# Reshaping a minibinder's interface with ribosomal protein uL6

The target, bacterial large ribosomal subunit protein uL6: MSRLGKLPIKIPAGVTVEIKDSLVTVKGPKGELKLSVRPEIAVQVEGDEAKVSIAIETKQSSAFWGMTRSLVANMVEGVTDGFNKNLELIGVGYRVKQEAPDTISLTLGFSHPVKIKAPEGIKFEVGENQTLTVKGIDKDLVGLTAAKIRKLRKPEPYKGKGIRYTGEKVRRKAGKAAKSAK

The starting binder, 65 residues in three helices: DEATERRERLYRRIRELSARADAADAAGDEEEDERALLEDSETFGQLSKEEMYRYAREHLGVDLQ

Co-folded model of the target and the binder:
């Protein structure tokens, strides 16, 4: 049965993918990530490609295949290029200040500043005009960290004041025309 | 909220794609099977790892944490 799929994951130069005892280790220029793979799923390296296949057919194998392939692809991208989430502080008096590579301080109208220390593997970069970039090799940790910061002051529906993702459309209700309360 | 609605929409699509792949496999339709599996993987790629693990718990009965 050809449950191997034809679209392997390309392994760029400088990246290695190793499999030992159902543990996938991806090493690249920016670091190393690991993933435990379900027994239903096999990961193999052939030349400059990683292939994900179904080793044991169950009702759940197609979902585990899709999940595993997606996770491995993200690991390769993460250790090669890294992931970023960009945030903006909108509002008079709202400020973000860099205190260390993994620590920022936010002035958000509370009685005291909010200090955030990034989890391991995450760095902050405070930019111009009260912008903040969350960086790391782990896509999910970058996204989670950015989301937790945004939750400190979600954008207001009418004024747009708060913390938003760069390019986020707050006032238009995202695709509204357009009120697509989606 | 919006994030919850998006997550649930992606979960439904994944269930549909998994079923489509399984039906194609049973019918011996290798091209449709591979197409559905690839689209399934791309749909998973729109989820965070936490959302994927939640899917495993809620829809597959498996705790990956």
């Amino acid at each position: 049965m050809s449950r191997l799929g034809k679209l392997p994951i390309k392994i760029p130069a400088g990246v290695t993918v190793e499999i030992k005892d159902s543990l996938v280790t991806v090493k690249g220029p920016k670091g190393e990530l690991k993933l435990s793979v379900r027994p239903e799923i096999a990961v193999q390296v052939e030349g400059d490609e990683a292939k994900v296949s179904i080793a044991i057919e169950t009702k759940q194998s197609s979902a585990f295949w899709g999940m595993t392939r997606s996770l491995v692809a993200n690991m390769v991208e993460g250790v090669t290029d890294g992931f970023n989430k960009n945030l903006e502080l909108i509002g008079v008096g709202y400020r973000v200040k860099q205190e260390a590579p993994d620590t920022i301080s936010l002035t958000l109208g509370f009685s005291h500043p909010v200090k955030i220390k990034a989890p391991e593997g995450i760095k902050f970069e405070v930019g111009e005009n009260q912008t903040l970039t969350v960086k790391g090799i782990d896509k999910d940790l970058v996204g989670l960290t950015a989301a937790k910061i945004r939750k400190l002051r979600k954008p207001e529906p009418y004024k747009g004041k708060g913390i938003r993702y760069t390019g986020e459309k707050v006032r238009r209700k995202a695709g509204k025309a357009a009120k697509s309360a989606k | 909220d919006e994030a919850t609605e998006r997550r649930e929409r992606l979960y439904r699509r994944i269930r549909e794609l998994s079923a489509r792949a399984d039906a194609a496999d049973a019918a011996g339709d290798e091209e449709e099977d591979e197409r559905a599996l690839l689209e399934d993987s791309e749909t998973f790629g729109q989820l965070s790892k936490e959302e994927m693990y939640r899917y495993a718990r809620e829809h597959l009965g498996v705790d990956l944490q």

The site centres on a helical stretch of the target from Q60 to L71, rich in small and hydrophobic residues. Around it lie the target's basic N-terminal segment, including R3 and K6, and its charged residues R38, E57, K139 and D140. Binder helix 1 initially meets target R3, while helices 2 and 3 cover the central stretch.

However plausible they look, all structures and binding effects here are computed predictions, not measurements. Each variant is made from the current lead, the best design so far, and compared with it. Mutations are always in the binder, and target residues are marked as such.

## Helix 2 and the loop that follows

L47K, applied to the starting design, yields a far looser predicted binder. L47 sits in the loop after helix 2 and has no lasting contact with the target, yet with lysine there the complex cannot be modelled reliably. The contacts do not explain this, though the leucine may support the binder's own fold.

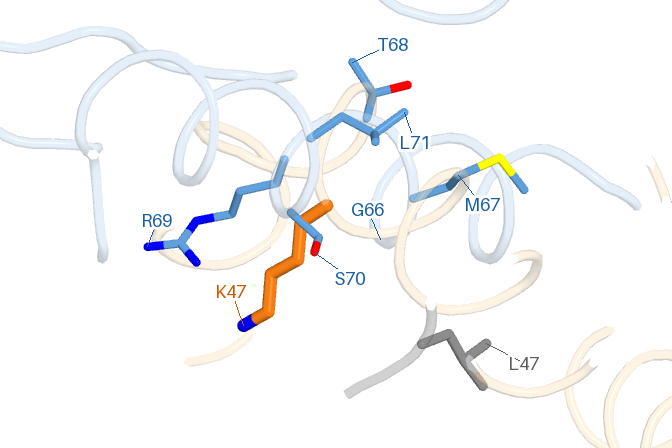
L47K laid onto the earlier pose near target M67, S70 and L71, with the old side chain gray, the new one orange and target residues blue. In every panel, a dashed line is a polar contact in that particular model; the description keeps to bonds found in a majority of the models.

Predicted binding after F44L/G45H is greatly reduced. In helix 2, F44 rests against target A63, G66 and M67, while the G45 backbone hydrogen-bonds to target S70 and K139. The variant has no dependable placement on the target. Leucine may cover too little surface, or histidine may crowd a close approach, but the pair does not separate these possibilities.

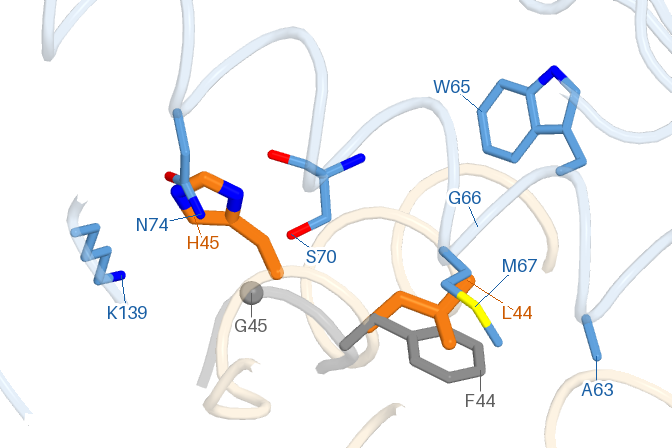
F44L/G45H laid onto the earlier pose, with target A63, G66, M67, S70 and K139.

With D40L/S48T, predicted binding improves. D40 in helix 2 only grazes target S62 and A63, whereas L40 lies against target L4. Loop position 48 just brushes target D140 with either side chain.

The binder also shifts. D33 gains a salt bridge to target K6, L37 leaves target W65 for K6 and L7, and S41 loses its hold on target G66. Trading a carboxylate for hydrophobic packing is a plausible benefit, although neither mutation is tested alone. Both are carried forward in the current lead.

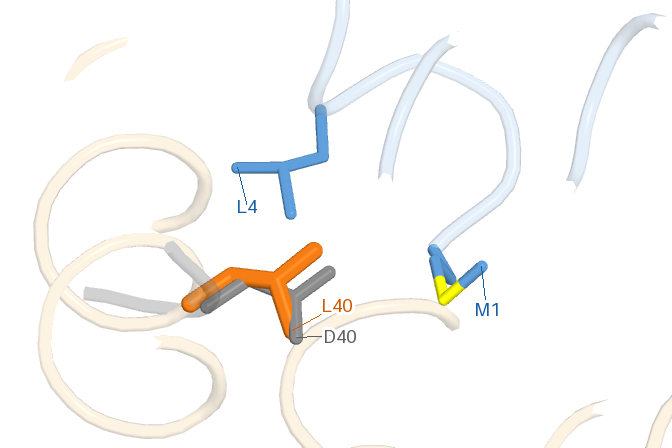
D40L beside target M1 and L4, with the old binder laid onto the new pose.

## Around the target's N-terminus and central helix

The modelled interface with S18A is about as good as that of the current lead. S18, in helix 1, hydrogen-bonds to the backbone of target M1, and alanine makes no stable contact. Elsewhere, G45 gains a backbone hydrogen bond to target N74, while V62 and D63 lose contact with target Q60. The serine's bond seems dispensable or compensated, and the lead keeps S18.

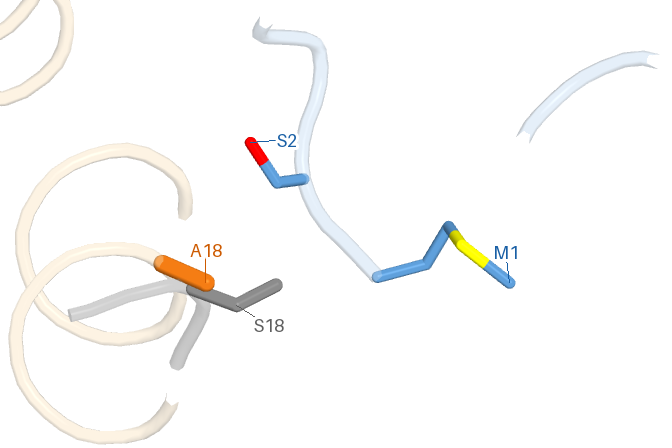
S18A next to target M1 and S2.

The predicted effect of T48Y is strongly unfavorable for binding. T48 only skims target D140, but tyrosine leaves the binder without a reliable binding position. Since serine and threonine are both accommodated, this loop may lack room for a large ring. Few contacts need not mean free space.

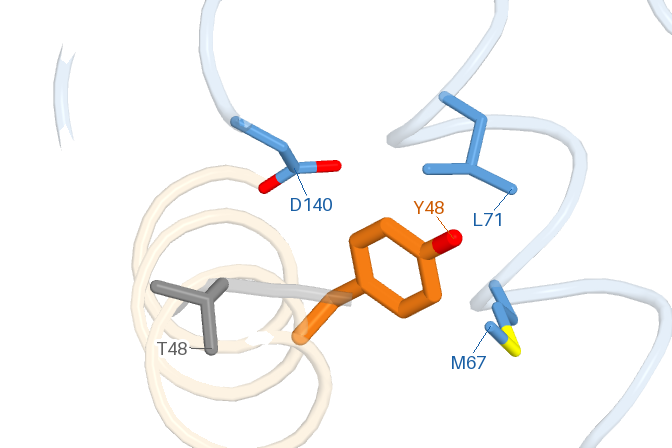
T48Y laid onto the earlier pose, near target M67, L71 and D140.

F44V, applied to the current lead, yields a looser predicted binder. In this lead's pose, the phenylalanine spans target M1, L4 and S70, while valine reaches only target L4. Hydrophobic character alone appears insufficient: valine is shorter, and its branching near the backbone also suits a helix less well.

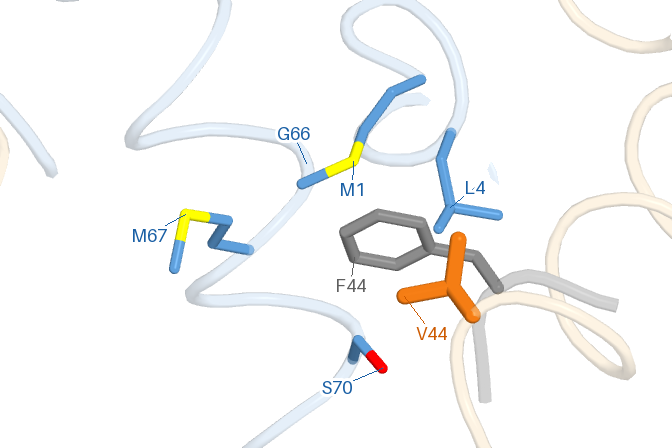
F44V among target M1, L4, G66, M67 and S70.

Computed binding after Y55F/L64V is reduced. Y55 in helix 3 lightly touches target M1, and phenylalanine holds no contact. In the binder's tail, L64 covers target Q60, A63 and F64, of which valine retains only F64. New packing appears along the central helix, but contacts with target K6 and L7 are lost. Either mutation could be responsible.

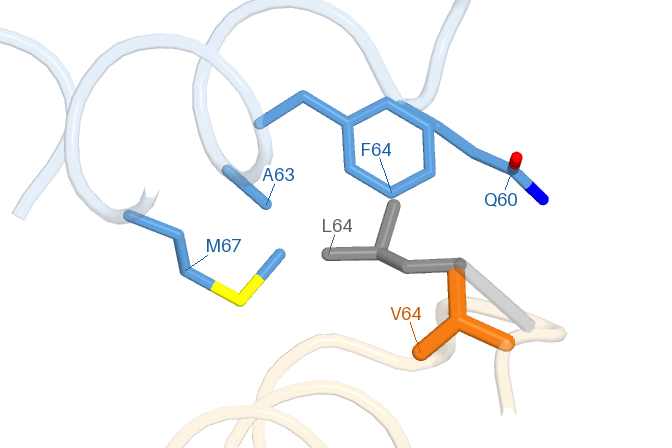
L64V beside target Q60, A63, F64 and M67.

With S41D, predicted binding weakens sharply. S41 in helix 2 hydrogen-bonds to target R69. Aspartate turns this into a salt bridge and also presses against target L4 and L7. That looks attractive, but stripping water from a carboxylate beside two leucines may cost more than the ion pair returns.

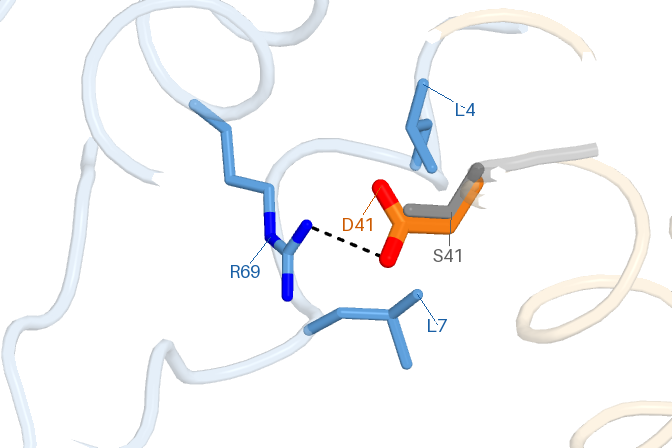
S41D with target L4, L7 and R69.

The modelled interface with A21D/Y53V is far worse than that of the current lead. The backbone of A21 in helix 1 hydrogen-bonds to target R3, whereas D21 merely grazes target S62. In helix 3, valine loses the packing of Y53 against target M67. The binder moves, breaking the salt bridges from D22 and D33 to target R3 and K6. With two regions disturbed, the loss cannot be assigned to either mutation.

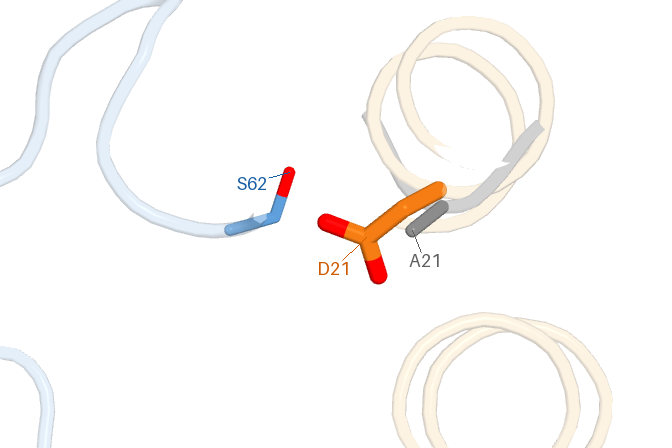
A21D near target S62, with the old binder laid onto the new pose.

## The surface around target W65, S62 and E57

The predicted effect of L37D is favorable for binding. L37 in helix 2 lies against target R3, K6 and L7, while D37 rests on target W65 in a shifted pose. S18 and D22 gain hydrogen bonds to target S62, L40 and F44 leave target L4, and D25 comes close to the like-charged target E57.

The aspartate forms no salt bridge, so the benefit may come from how the whole binder settles. L37D joins D40L/S48T in the current lead.

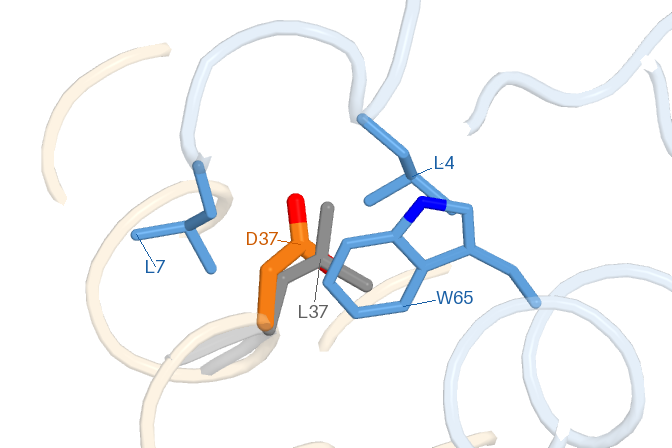
L37D with target L4, L7 and W65, the old binder laid onto the new pose.

D25R, applied to this lead, yields a tighter predicted binder. D25 in helix 1 pairs with target R3 but sits near the negative charge of target E57. Arginine forms a salt bridge with that glutamate, hydrogen-bonds to target S62 and lies against target M1.

Turning repulsion into attraction seems to outweigh the losses elsewhere, namely the bonds from S18, D22 and S41 to target S62, R3 and R69, respectively. D25R is carried forward.

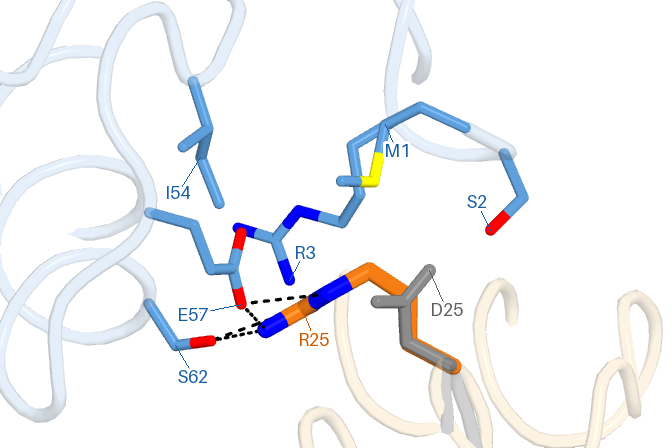
D25R among target M1, R3, E57 and S62.

Predicted binding after D22A is essentially unchanged. D22, a helical turn from R25, hydrogen-bonds to target S62 but also lies near target E57. Alanine removes both the bond and the repulsion, which may roughly cancel. G45 also loses its hydrogen bond to target S70. The lead keeps D22.

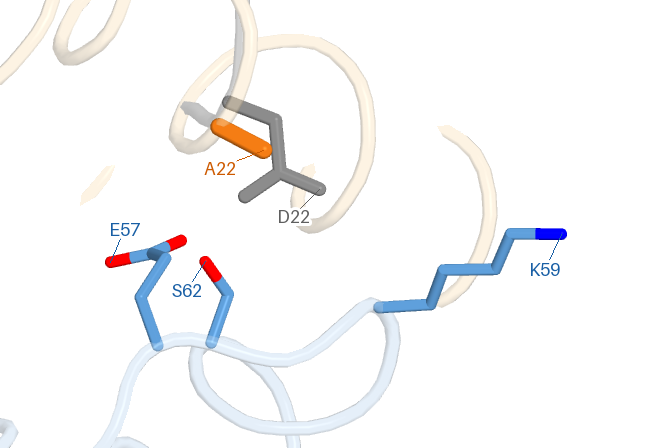
D22A near target E57, K59 and S62.

## Helix 3, the tail and the edges of the site

With L60T, predicted binding weakens. L60 in helix 3 nestles against target Q60, A63 and F64. Threonine loses target A63, and the salt bridge from E2 to target R171 also disappears. A shorter, more polar side chain probably covers this largely nonpolar patch less well.

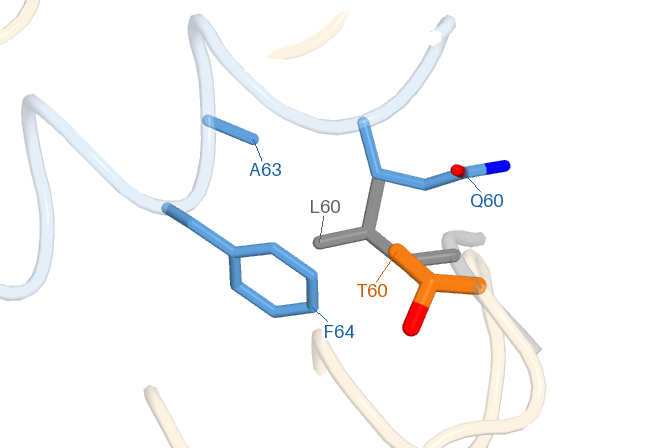
L60T against target Q60, A63 and F64.

The modelled interface with R25H/K49R is worse than that of the current lead. Histidine only brushes target S2 and E57, giving up the salt bridge, hydrogen bond and packing of R25. In helix 3, R49 preserves the contacts of K49 with target L71 and D140. The contacts point toward position 25, but a cost from K49R cannot be excluded.

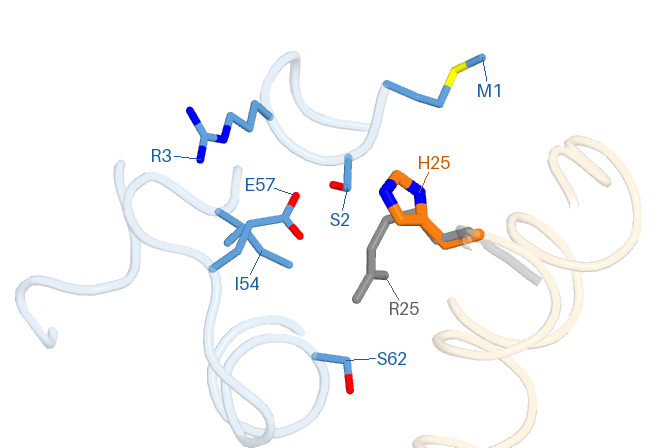
R25H with target M1, S2, E57 and S62.

The predicted effect of K49F is strongly unfavorable for binding. K49 lies along target L71 and D140 and makes a backbone hydrogen bond to the latter. Phenylalanine keeps only the packing against target D140, while E2, Y53 and L64 lose contacts elsewhere. A flexible chain with a positive tip probably suits this mixed nonpolar and acidic surface better than a rigid ring.

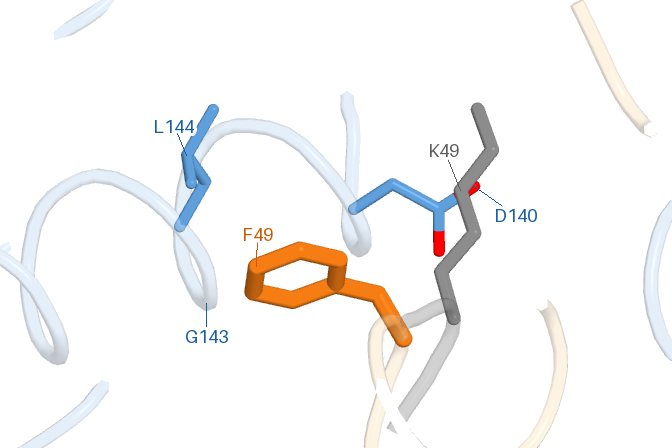
K49F near target D140, G143 and L144, with the old binder laid onto the new pose.

S18I/V62E, applied to the current lead, yields a looser predicted binder. Locally both mutations look productive. I18 packs against target S62 and A63, which serine hardly reaches. In the tail, V62 touches target R38 and F64, and glutamate makes a salt bridge with the first while staying against the second. However, R25 loses its salt bridge to target E57, and Y55 replaces Y53 on target M67. The new contacts may come at the expense of more valuable ones.

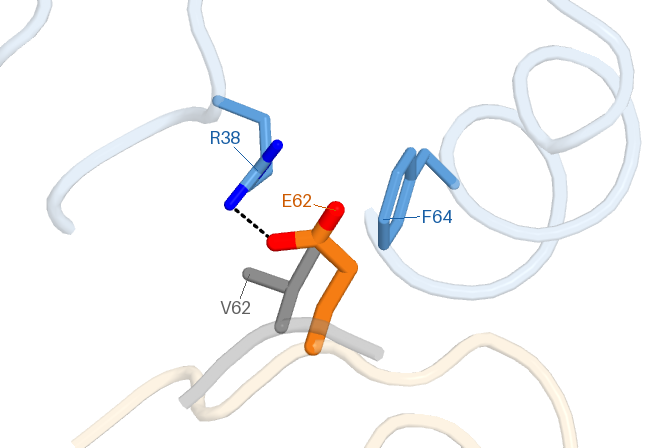
V62E beside target R38 and F64.

Computed binding after R25M/D37L is greatly reduced. Methionine rests on target R3 and cannot reproduce the arginine's bonds to target E57 and S62. The restored L37 contacts target R3 and L7 instead of W65. The binder shifts, losing the bridge from E2 to target R171 and bringing E2 and R6 near like charges, target E168 and K85. The result agrees with the earlier single mutations at these positions, though it does not apportion the loss.

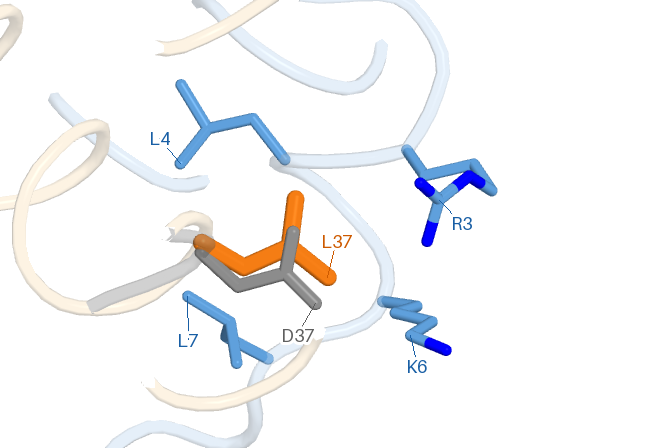
D37L among target R3, L4, K6 and L7, with the old binder laid onto the new pose.

With L64R, predicted binding weakens sharply. In the current lead, this tail leucine lies against target R38 and M67. Arginine finds no stable contact, and E2 again loses target R171. The likely problem is a positive charge placed beside target R38, together with the loss of nonpolar packing.

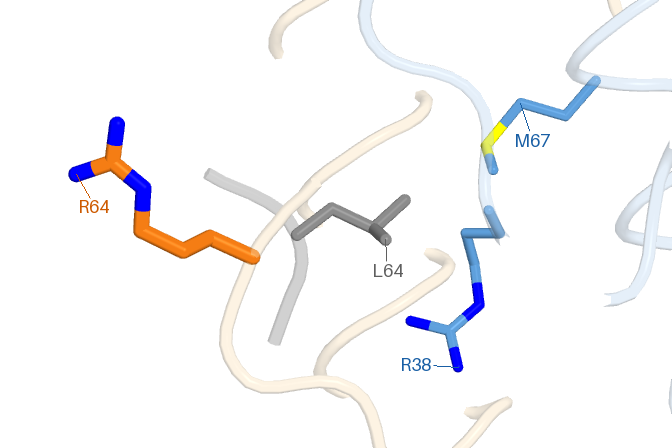
L64R next to target R38 and M67.

## What uL6 wants from a binder

The best design overall carries D25R/L37D/D40L/S48T. It is predicted to bind far better than the starting design, and its interface is modelled with confidence.

Its sequence: DEATERRERLYRRIRELSARADAARAAGDEEEDERADLELSETFGQLTKEEMYRYAREHLGVDLQ

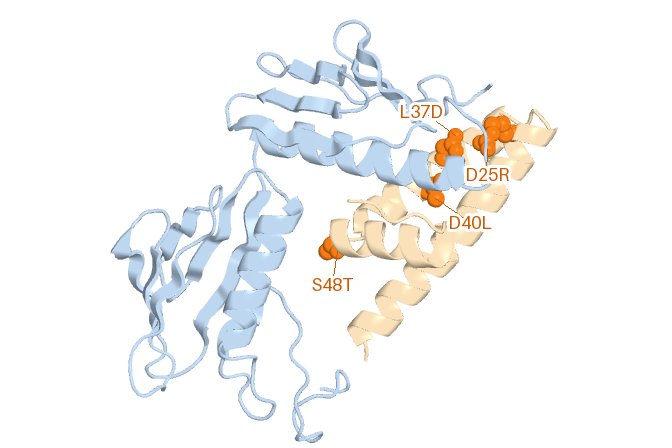
The whole final complex, with the target pale blue, the binder pale orange and side chains that differ from the start as orange spheres.

The predictions favor a hydrophobic cover over target A63, F64, M67 and L71. Single mutations support a large aromatic residue at binder position 44 and leucines at 60 and 64, with M52, Y53 and V62 completing the modelled surface. G45 brings the backbone close to target S70 and K139, and position 49 appears to need a long, flexible, positive side chain beside target D140.

Toward the edge, the predictions favor arginine at 25 to engage target E57 and S62, aspartate over leucine at 37 beside target W65, and a small, neutral serine at 41. L40 and T48 are supported as a pair, while positions 18 and 22 tolerate alanine.

They disfavor shrinking F44 or L60, placing aspartate at 41 or a positive charge at 47 or 64, and putting aromatic rings at 48 or 49. An added salt bridge is not enough by itself, so judge each one by its surroundings and by what the rest of the interface gives up.